Substitutions in a nanobody directed at the PARP4 BRCT domain

The starting design is a 119-residue nanobody modelled against the BRCT domain of human PARP4, a mono-ADP-ribosyltransferase.

Starting design: QWQLVESGGGLVQAGGSLRLSCTASGFTFSSLGMGWYRQTAGNEREWVAFIWTSGKTYYADSVKGRFTISRDNAKNTVYLQMNSLKPEDTAVYYCAATRIKGGRLKFYWGQGTPVTVSS

Target: MVMGIFANCIFCLKVKYLPQQQKKKLQTDIKENGGKFSFSLNPQCTHIILDNADVLSQYQLNSIQKNHVHIANPDFIWKSIREKRLLDVKNYDP

The predicted pose of the binder on its target:
């Protein structure tokens, strides 16, 4: 059995202000826990991970609304890994 | 209960100016992204301008250089200064507020203020 806690999760990463080391760590953490990621918001994305809301363009605002994408800060990822389960995004607003 | 109340719309000659205001209540205003949209009959609402809590601003190409969005957090108010108005700017202008809450993007809309630009 190899299901990770992020099985069925596809993360769009928009983390402009994180240091490069943390950006790379976030990518690795997602993959090692069964998730996929992209840097472009597309209809398959289940989540968008933001370090600040101001990184969102009008195009991305429209896409988030249309596709009902969950929004969370990076701490959602790290706390979910620490707790060994997919947490609720409700407490992780950017 | 929240409210968004627009004012400042009206009739103006082409080349003229108007300043729209939108006052918010029932929000923590400093936590809102604020914007202006416009709509003509039979069409979808069109984005015009947006200002984030950081002060970062964005404009539709059709209004760049003519319109300026600004905010005054002490007055819970967002403004749209519209200069060099054209007949194509004729629309109902809507104030919008947005925030991220509970992992979702939330939009809140005012009632709209009509702007007519005559040639």
């Amino acid at each position: 059995m190899v299901m990770g806690i992020f099985a069925n999760c596809i993360f769009c990463l928009k983390v402009k202000y994180l240091p490069q080391q943390q950006k790379k760590k976030l990518q690795t953490d997602i993959k090692e826990n069964g998730g996929k990621f992209s840097f472009s918001l597309n209809p398959q994305c289940t989540h968008i991970i933001l370090d600040n809301a101001d990184v969102l363009s009008q195009y991305q605002l429209n896409s988030i609304q249309k596709n009902h994408v969950h929004i969370a800060n990076p701490d959602f990822i790290w706390k979910s890994i620490r707790e060994k389960r997919l947490l609720d995004v409700k407490n992780y607003d950017p | 209960q929240w409210q968004l109340v627009e004012s400042g719309g009206g009739l103006v000659q082409a080349g003229g100016s108007l300043r729209l205001s939108c006052t918010a209540s029932g929000f923590t205003f400093s936590s809102l992204g604020m914007g202006w949209y416009r709509q003509t009959a039979g069409n979808e609402r069109e984005w015009v301008a947006f200002i984030w809590t950081s002060g970062k601003t964005y404009y539709a190409d059709s209004v760049k250089g003519r319109f300026t969005i600004s905010r005054d957090n002490a007055k819970n108010t967002v403004y749209l200064q519209m200069n060099s108005l054209k007949p194509e700017d004729t629309a109902v202008y809507y104030c919008a507020a947005t925030r991220i809450k509970g992992g979702r993007l939330k939009f809140y809309w005012g009632q709209g203020t009509p702007v007519t630009v005559s040639s």

All structures and binding effects described here are computed, not measured. Residues are numbered sequentially along each chain, not by an antibody scheme.

In the binder's CDR2, Trp52 lies against target Ala53, Asp54 and Leu61 and hydrogen-bonds to the backbone of target Leu56. CDR3 reaches from target Leu61, Ile64 and Gln65, on a helix, to strand residue Ile71 and loop residues Asp93 and Pro94. The binder's framework residues Tyr37 and Trp47 meet target Gln58. Each step modifies the baseline, meaning the best design so far.

Step 1. As far as predicted binding goes, histidine in place of Lys56 (CDR2) with tyrosine in place of Ile100 (CDR3) is strongly detrimental. In the baseline, Lys56 sits near the like charge of target Lys16, and Ile100 rests on target Ile71, Asp93 and Pro94. The variant cannot be placed reliably. Tyrosine may be too bulky here, but the substitutions are not tested apart.

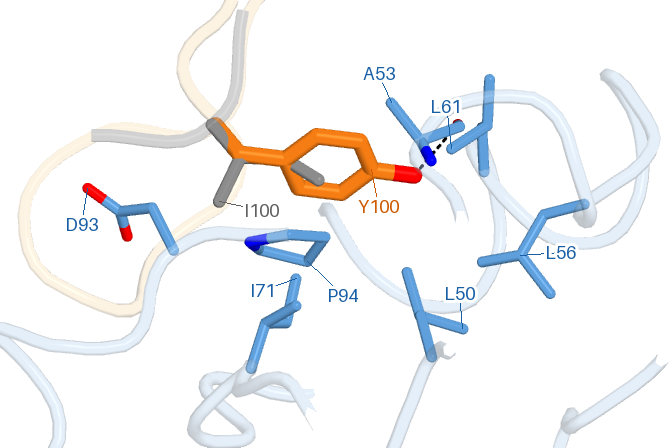
Tyrosine (orange) in place of Ile100 (gray), with target residues including Ile71, Asp93 and Pro94 in blue. These views use one predicted model apiece and draw its polar contacts as dashes; a bond that most other predictions lack is treated as absent in the text.

Step 2. With leucine in place of Gly103 in CDR3, the computed binding outlook is sharply negative. The glycine backbone hydrogen-bonds to target Asp93 and to the backbone of target Ile71, whereas the leucine variant finds no dependable binding mode. The loop probably needs glycine's small size or conformational freedom to approach the strand.

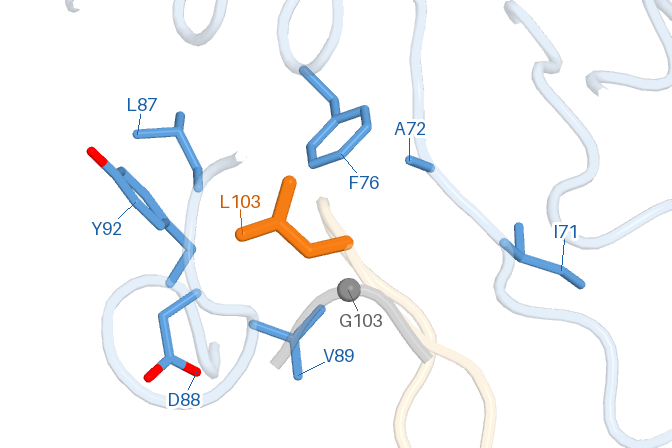
Leucine in place of Gly103, with target Ile71, Phe76 and Val89 and the old binder overlaid on the new pose.

Step 3. The variant with alanine in place of Ser54 (CDR2) and lysine in place of Ile100 is predicted to associate far less readily than the baseline. Alanine lacks the hydroxyl that bonds to target Asp54, and lysine brings charge to a position that lay against nonpolar target Ile71. Either could explain why the pose becomes uncertain.

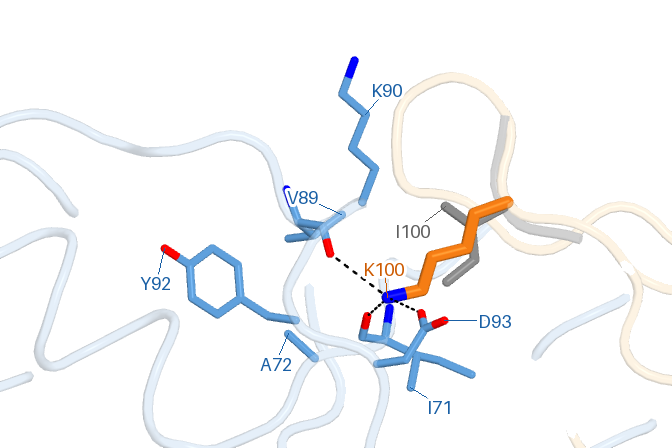
Lysine in place of Ile100, with target Ile71, Lys90 and Asp93 and the old binder overlaid on the new pose.

Step 4. With tyrosine in place of Lys56, serine in place of Ile100 and tryptophan in place of Gly103, modelled binding strength shrinks greatly. No trustworthy pose remains. Two residues that met target Ile71 change at once, and step 2 suggests that bulk at binder position 103 could be damaging enough alone.

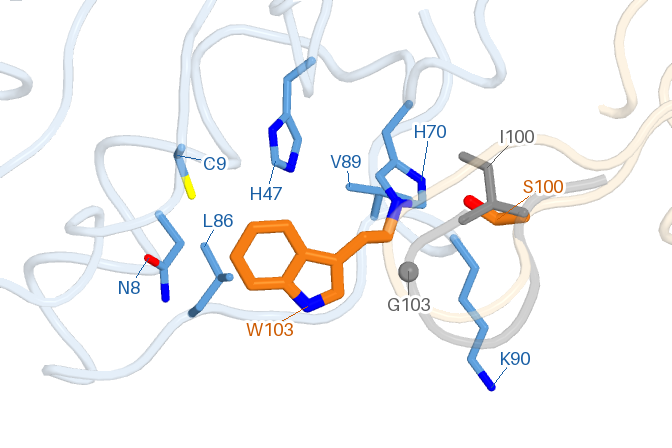
Tryptophan in place of Gly103 and serine in place of Ile100, with target His70 and Val89 and the old binder overlaid on the new pose.

Step 5. The form with valine in place of Arg104 in CDR3 is predicted to perform on a par with the baseline and is not kept. Arginine bonds to the backbone of target His68 and leans on target His70, while valine only grazes target Ile71. The arginine contacts therefore seem to contribute little.

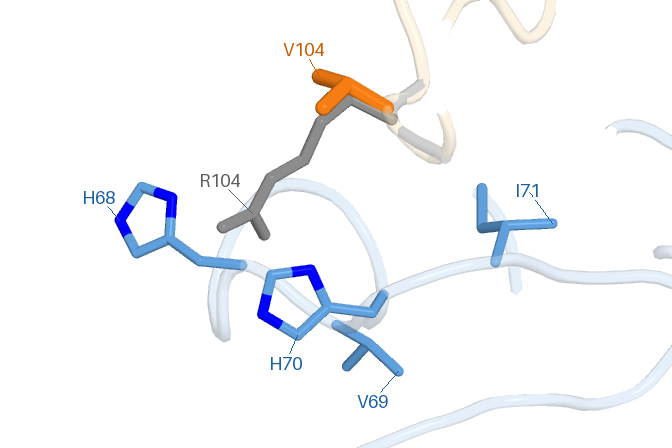
Valine in place of Arg104, with target His68, His70 and Ile71.

Step 6. Carrying lysine in place of Ser31 (CDR1), tyrosine in place of Lys56 and phenylalanine in place of Tyr58 (CDR2), the nanobody is expected to be a much weaker binder. Ser31 has no lasting target contact, and the Tyr58 hydroxyl, now removed, bonds to the backbone of target Asp54. With the variant's placement uncertain, the contacts cannot identify the cause.

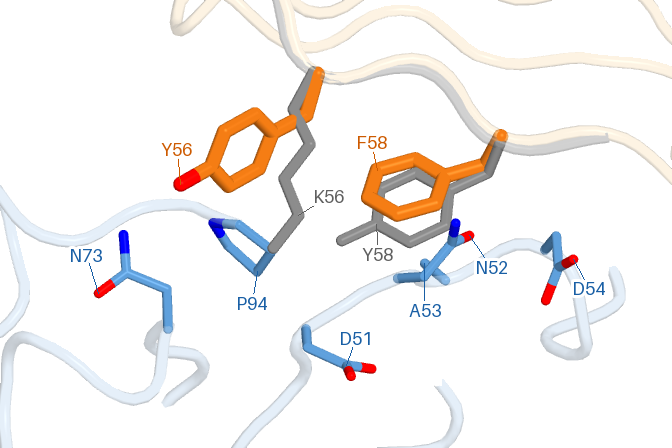
Phenylalanine in place of Tyr58 and tyrosine in place of Lys56, with target Ala53 and Asp54 and the old binder overlaid on the new pose.

Step 7. For predicted binding, serine in place of Arg104 with threonine in place of Phe107, both in CDR3, is detrimental. Serine only brushes target Ile71, and threonine loses the ring's contact with target Gln65. A new hydrogen bond from binder Trp47 to target Gln58 and contact between binder Leu105 and target Ile71 do not compensate. Since Arg104 seems dispensable, suspicion falls on the threonine.

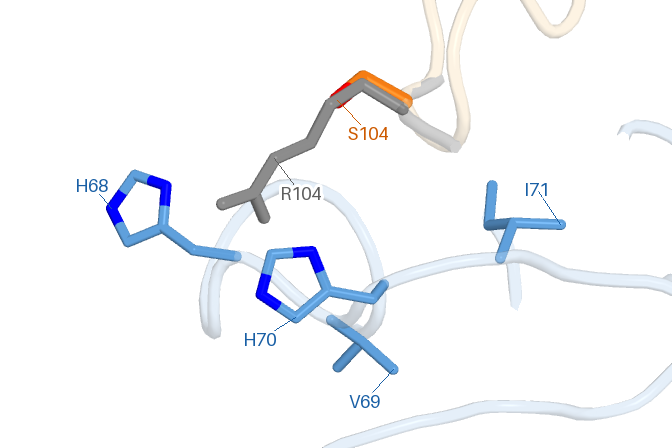
Serine in place of Arg104, with target His68, His70 and Ile71.

Step 8. With glutamine in place of Tyr58, tryptophan in place of Ile100 and aspartate in place of Gly102 (CDR3), the computed outlook is strongly negative. No reliable complex emerges. The Gly102 backbone bonds to target Asp93, so an aspartate there may be repelled, although crowding by tryptophan or loss of the tyrosine could also matter.

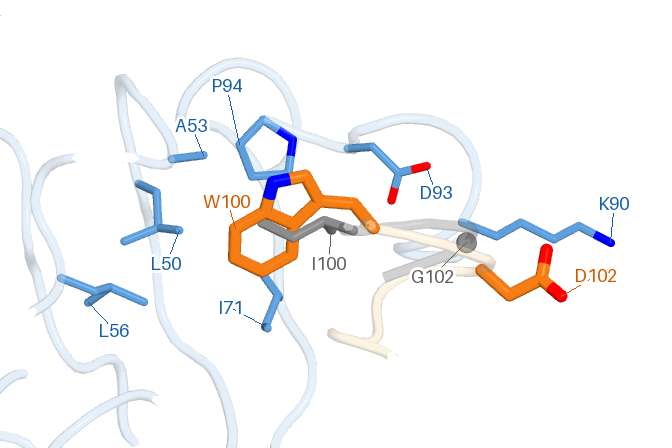
Tryptophan in place of Ile100 and aspartate in place of Gly102, with target Ile71, Asp93 and Pro94.

Step 9. The variant with isoleucine in place of Leu105 and glutamine in place of Phe107, both in CDR3, is predicted to associate about as readily as the baseline. Isoleucine keeps leucine's contacts with target Leu61 and Ile64 and adds Gln65 and Ile71, while the binder's new glutamine finds no steady partner. Gain and loss may cancel. The starting design remains the baseline.

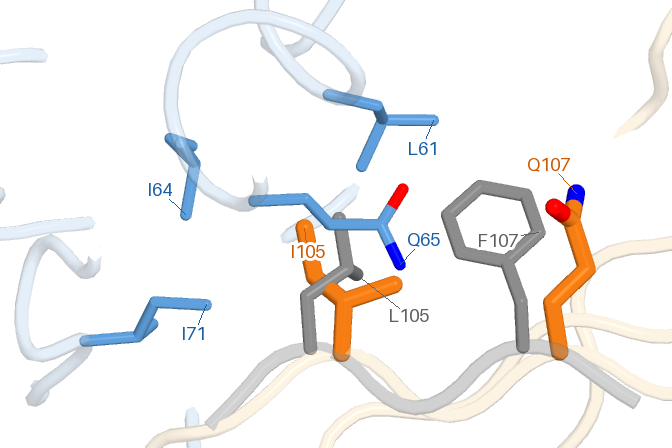
Isoleucine in place of Leu105 and glutamine in place of Phe107, with target Leu61, Ile64, Gln65 and Ile71.

Step 10. With leucine in place of Phe50, arginine in place of Lys56 and phenylalanine in place of Tyr58, all in CDR2, modelled binding strength grows greatly, and this becomes the baseline. Leucine touches target Leu61 more lightly than the ring did. Arginine remains near target Lys16 but now lies against target Asp54 and supplies the bond to its backbone that Tyr58 made. Phe58 settles on target Leu56 and Ser57, and the extra contacts of binder Trp47 and Leu105 from step 7 reappear. Arginine and phenylalanine plausibly divide the polar and nonpolar work, but no substitution can be credited alone.

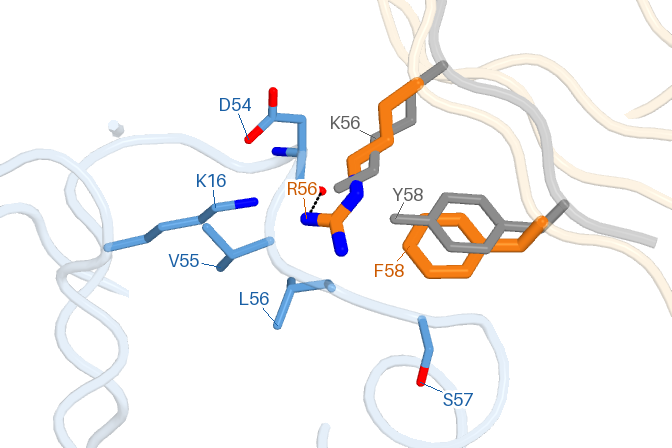
Arginine in place of Lys56 and phenylalanine in place of Tyr58, with target Lys16, Asp54, Leu56 and Ser57.

Step 11. The form with valine in place of Thr98 in CDR3 is predicted to perform better than the baseline and replaces it. Neither residue touches the target steadily, although binder Leu50 now rests properly on target Leu61. Exchanging a hydroxyl for a methyl may improve packing at the loop's base, but direct contacts do not explain the gain.

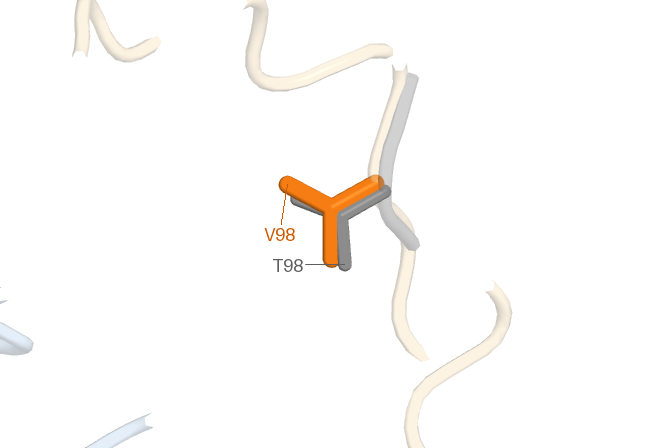
Valine in place of Thr98, with no target residue near enough to draw.

Step 12. Carrying aspartate in place of Gly102, arginine in place of Gly103 and asparagine in place of Leu105, the nanobody is expected to bind far more weakly. It has no well-defined pose. Both glycines that bond to target Asp93 acquire side chains, and a polar amide seems ill suited to target Leu61, Ile64 and Ile71, which Leu105 covered.

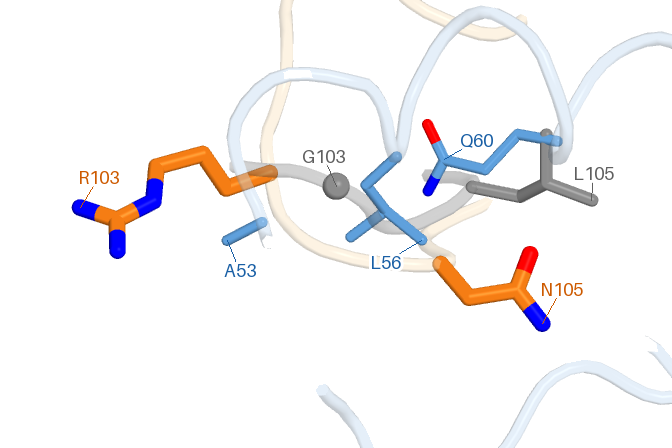
Arginine in place of Gly103 and asparagine in place of Leu105, with target Ala53, Leu56 and Gln60 and the old binder overlaid on the new pose.

Step 13. For predicted binding, the combination of alanine in place of Leu32 (CDR1), phenylalanine in place of Leu50 and serine in place of Thr53 (CDR2) is severely detrimental. Binder positions 32 and 53 have no steady target contact before or after, and position 50 still meets target Leu61. Although binder Trp52 and Leu105 gain contacts, Trp47 loses its bond to target Gln58 and Phe58 leaves target Leu56. The restored ring may displace its neighbours, or alanine may weaken the loops' internal support.

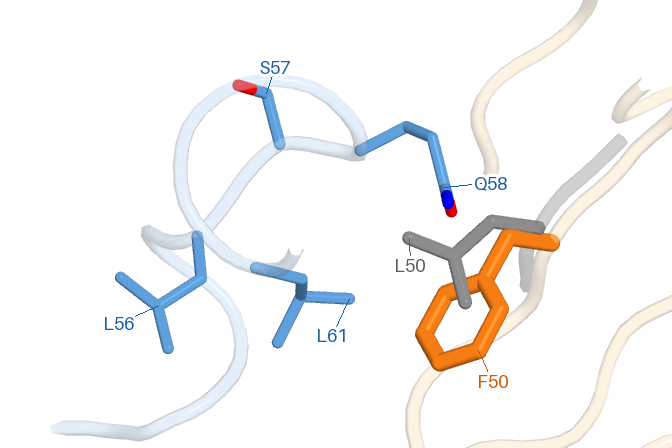
Phenylalanine in place of Leu50, with target Leu56, Gln58 and Leu61.

Step 14. With asparagine in place of Phe107, the computed outlook is neutral, and the baseline stands. A hydrogen bond to target Gln65 replaces ring packing there, apparently an even trade. Binder Leu105 also reaches target Gln65, while binder Arg56 loses its packing against target Asp54.

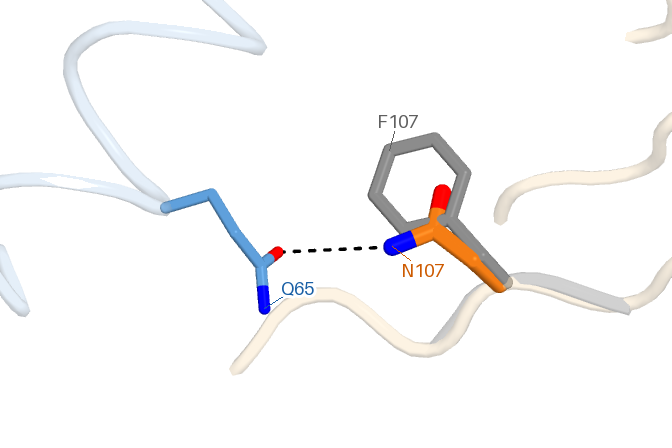
Asparagine in place of Phe107, with target Gln65.

Step 15. The variant with tryptophan in place of Gly102 and valine in place of Gly103 is predicted to associate far less readily than the baseline. Its position on the target is unresolved. A large ring beside a branched residue probably disfavours the turn that presents the backbone to target Ile71 and Asp93.

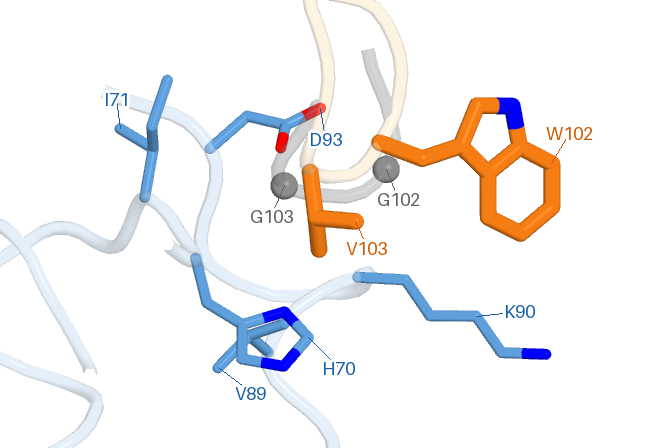
Tryptophan in place of Gly102 and valine in place of Gly103, with target Ile71, Val89 and Asp93.

Step 16. With tyrosine in place of Arg56 and serine in place of Thr57 in CDR2, modelled binding strength persists, and the baseline is retained. Tyrosine still lies against target Asp54, but bonds to target Lys16 instead of the Asp54 backbone and removes the like-charge pairing. Binder position 57 makes no steady contact either way. Tyrosine is thus tolerated here, suggesting that its companions or the earlier background account for steps 4 and 6.

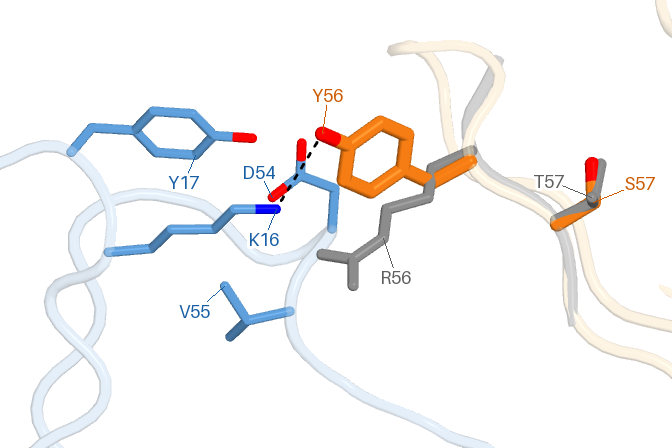
Tyrosine in place of Arg56 and serine in place of Thr57, with target Lys16 and Asp54.

Step 17. The form with threonine in place of Gly102 and isoleucine in place of both Gly103 and Leu105 is predicted to perform far worse than the baseline. Threonine adds hydrogen bonds to target Val89, Lys90 and Asp93, binder Ile105 bonds through its backbone to target Gln65, and binder Lys101 gains a salt bridge to target Asp93. Yet Ile103 loses glycine's backbone bonds and merely skims target Lys90, while binder Trp47, Leu50 and Ile100 also lose contacts. The added bonds apparently cannot make up for the original seating.

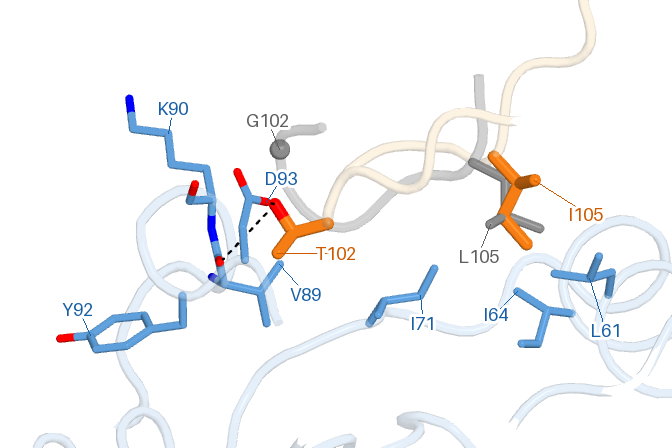
Threonine in place of Gly102 and isoleucine in place of Leu105, with target Leu61, Ile71, Val89 and Asp93.

Step 18. Carrying proline in place of Thr53 and asparagine in place of Phe107, the nanobody is expected to be a slightly stronger binder, and both are kept. Asn107 again bonds to target Gln65, which binder Leu105 also touches. Proline, like threonine, has no steady target contact. Because asparagine alone is neutral, the small gain may come from proline stiffening CDR2, or from the pairing.

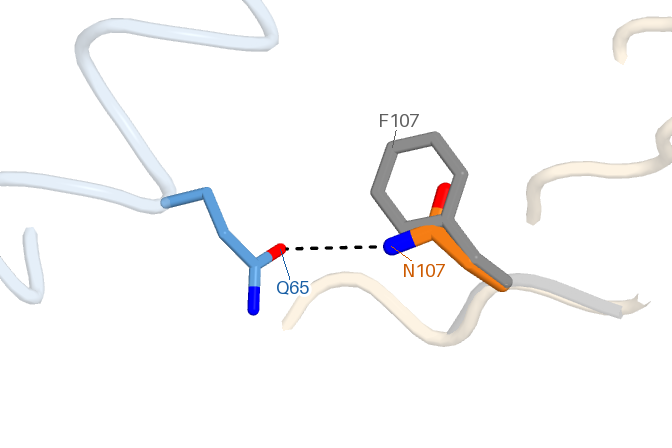
Asparagine in place of Phe107 in the Pro53 variant, with target Gln65.

The best design overall combines Leu50, Pro53, Arg56, Phe58, Val98 and Asn107 from steps 10, 11 and 18. It has a confidently modelled interface and is predicted to bind far better than the start.

Final design: QWQLVESGGGLVQAGGSLRLSCTASGFTFSSLGMGWYRQTAGNEREWVALIWPSGRTFYADSVKGRFTISRDNAKNTVYLQMNSLKPEDTAVYYCAAVRIKGGRLKNYWGQGTPVTVSS

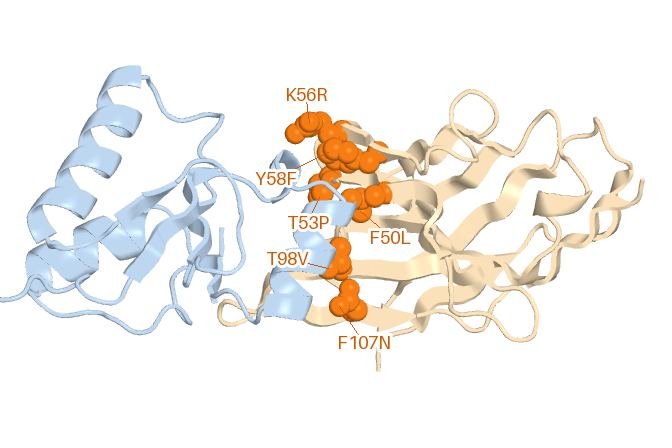
The final complex, with the target pale blue, the binder pale orange and the substituted side chains as orange spheres.

The predictions favor a CDR3 whose backbone can reach target Ile71 and Asp93. That means glycine at binder position 103 and probably at 102, with aliphatic side chains nearby: isoleucine at 100 and leucine or isoleucine at 105. Every variant altering position 100, 102 or 103 fares much worse, though only 103 is tested alone. Binder position 104 tolerates valine, and 107 can meet target Gln65 with either phenylalanine or asparagine.

In CDR2 they favor, as a set, leucine at 50 against target Leu61, a long hydrogen-bonding side chain (arginine or tyrosine) at 56 against target Asp54, and phenylalanine at 58 over target Leu56 and Ser57. Binder Tyr37, Trp47, Trp52 and Ser54 also carry the interface, though none is tested singly. Away from direct contact, valine at 98 helps and proline at 53 may help slightly. The predictions argue against bulk or charge in the glycine turn, polar residues facing the target's nonpolar patch, and extra contacts gained at the cost of the backbone bond to target Ile71.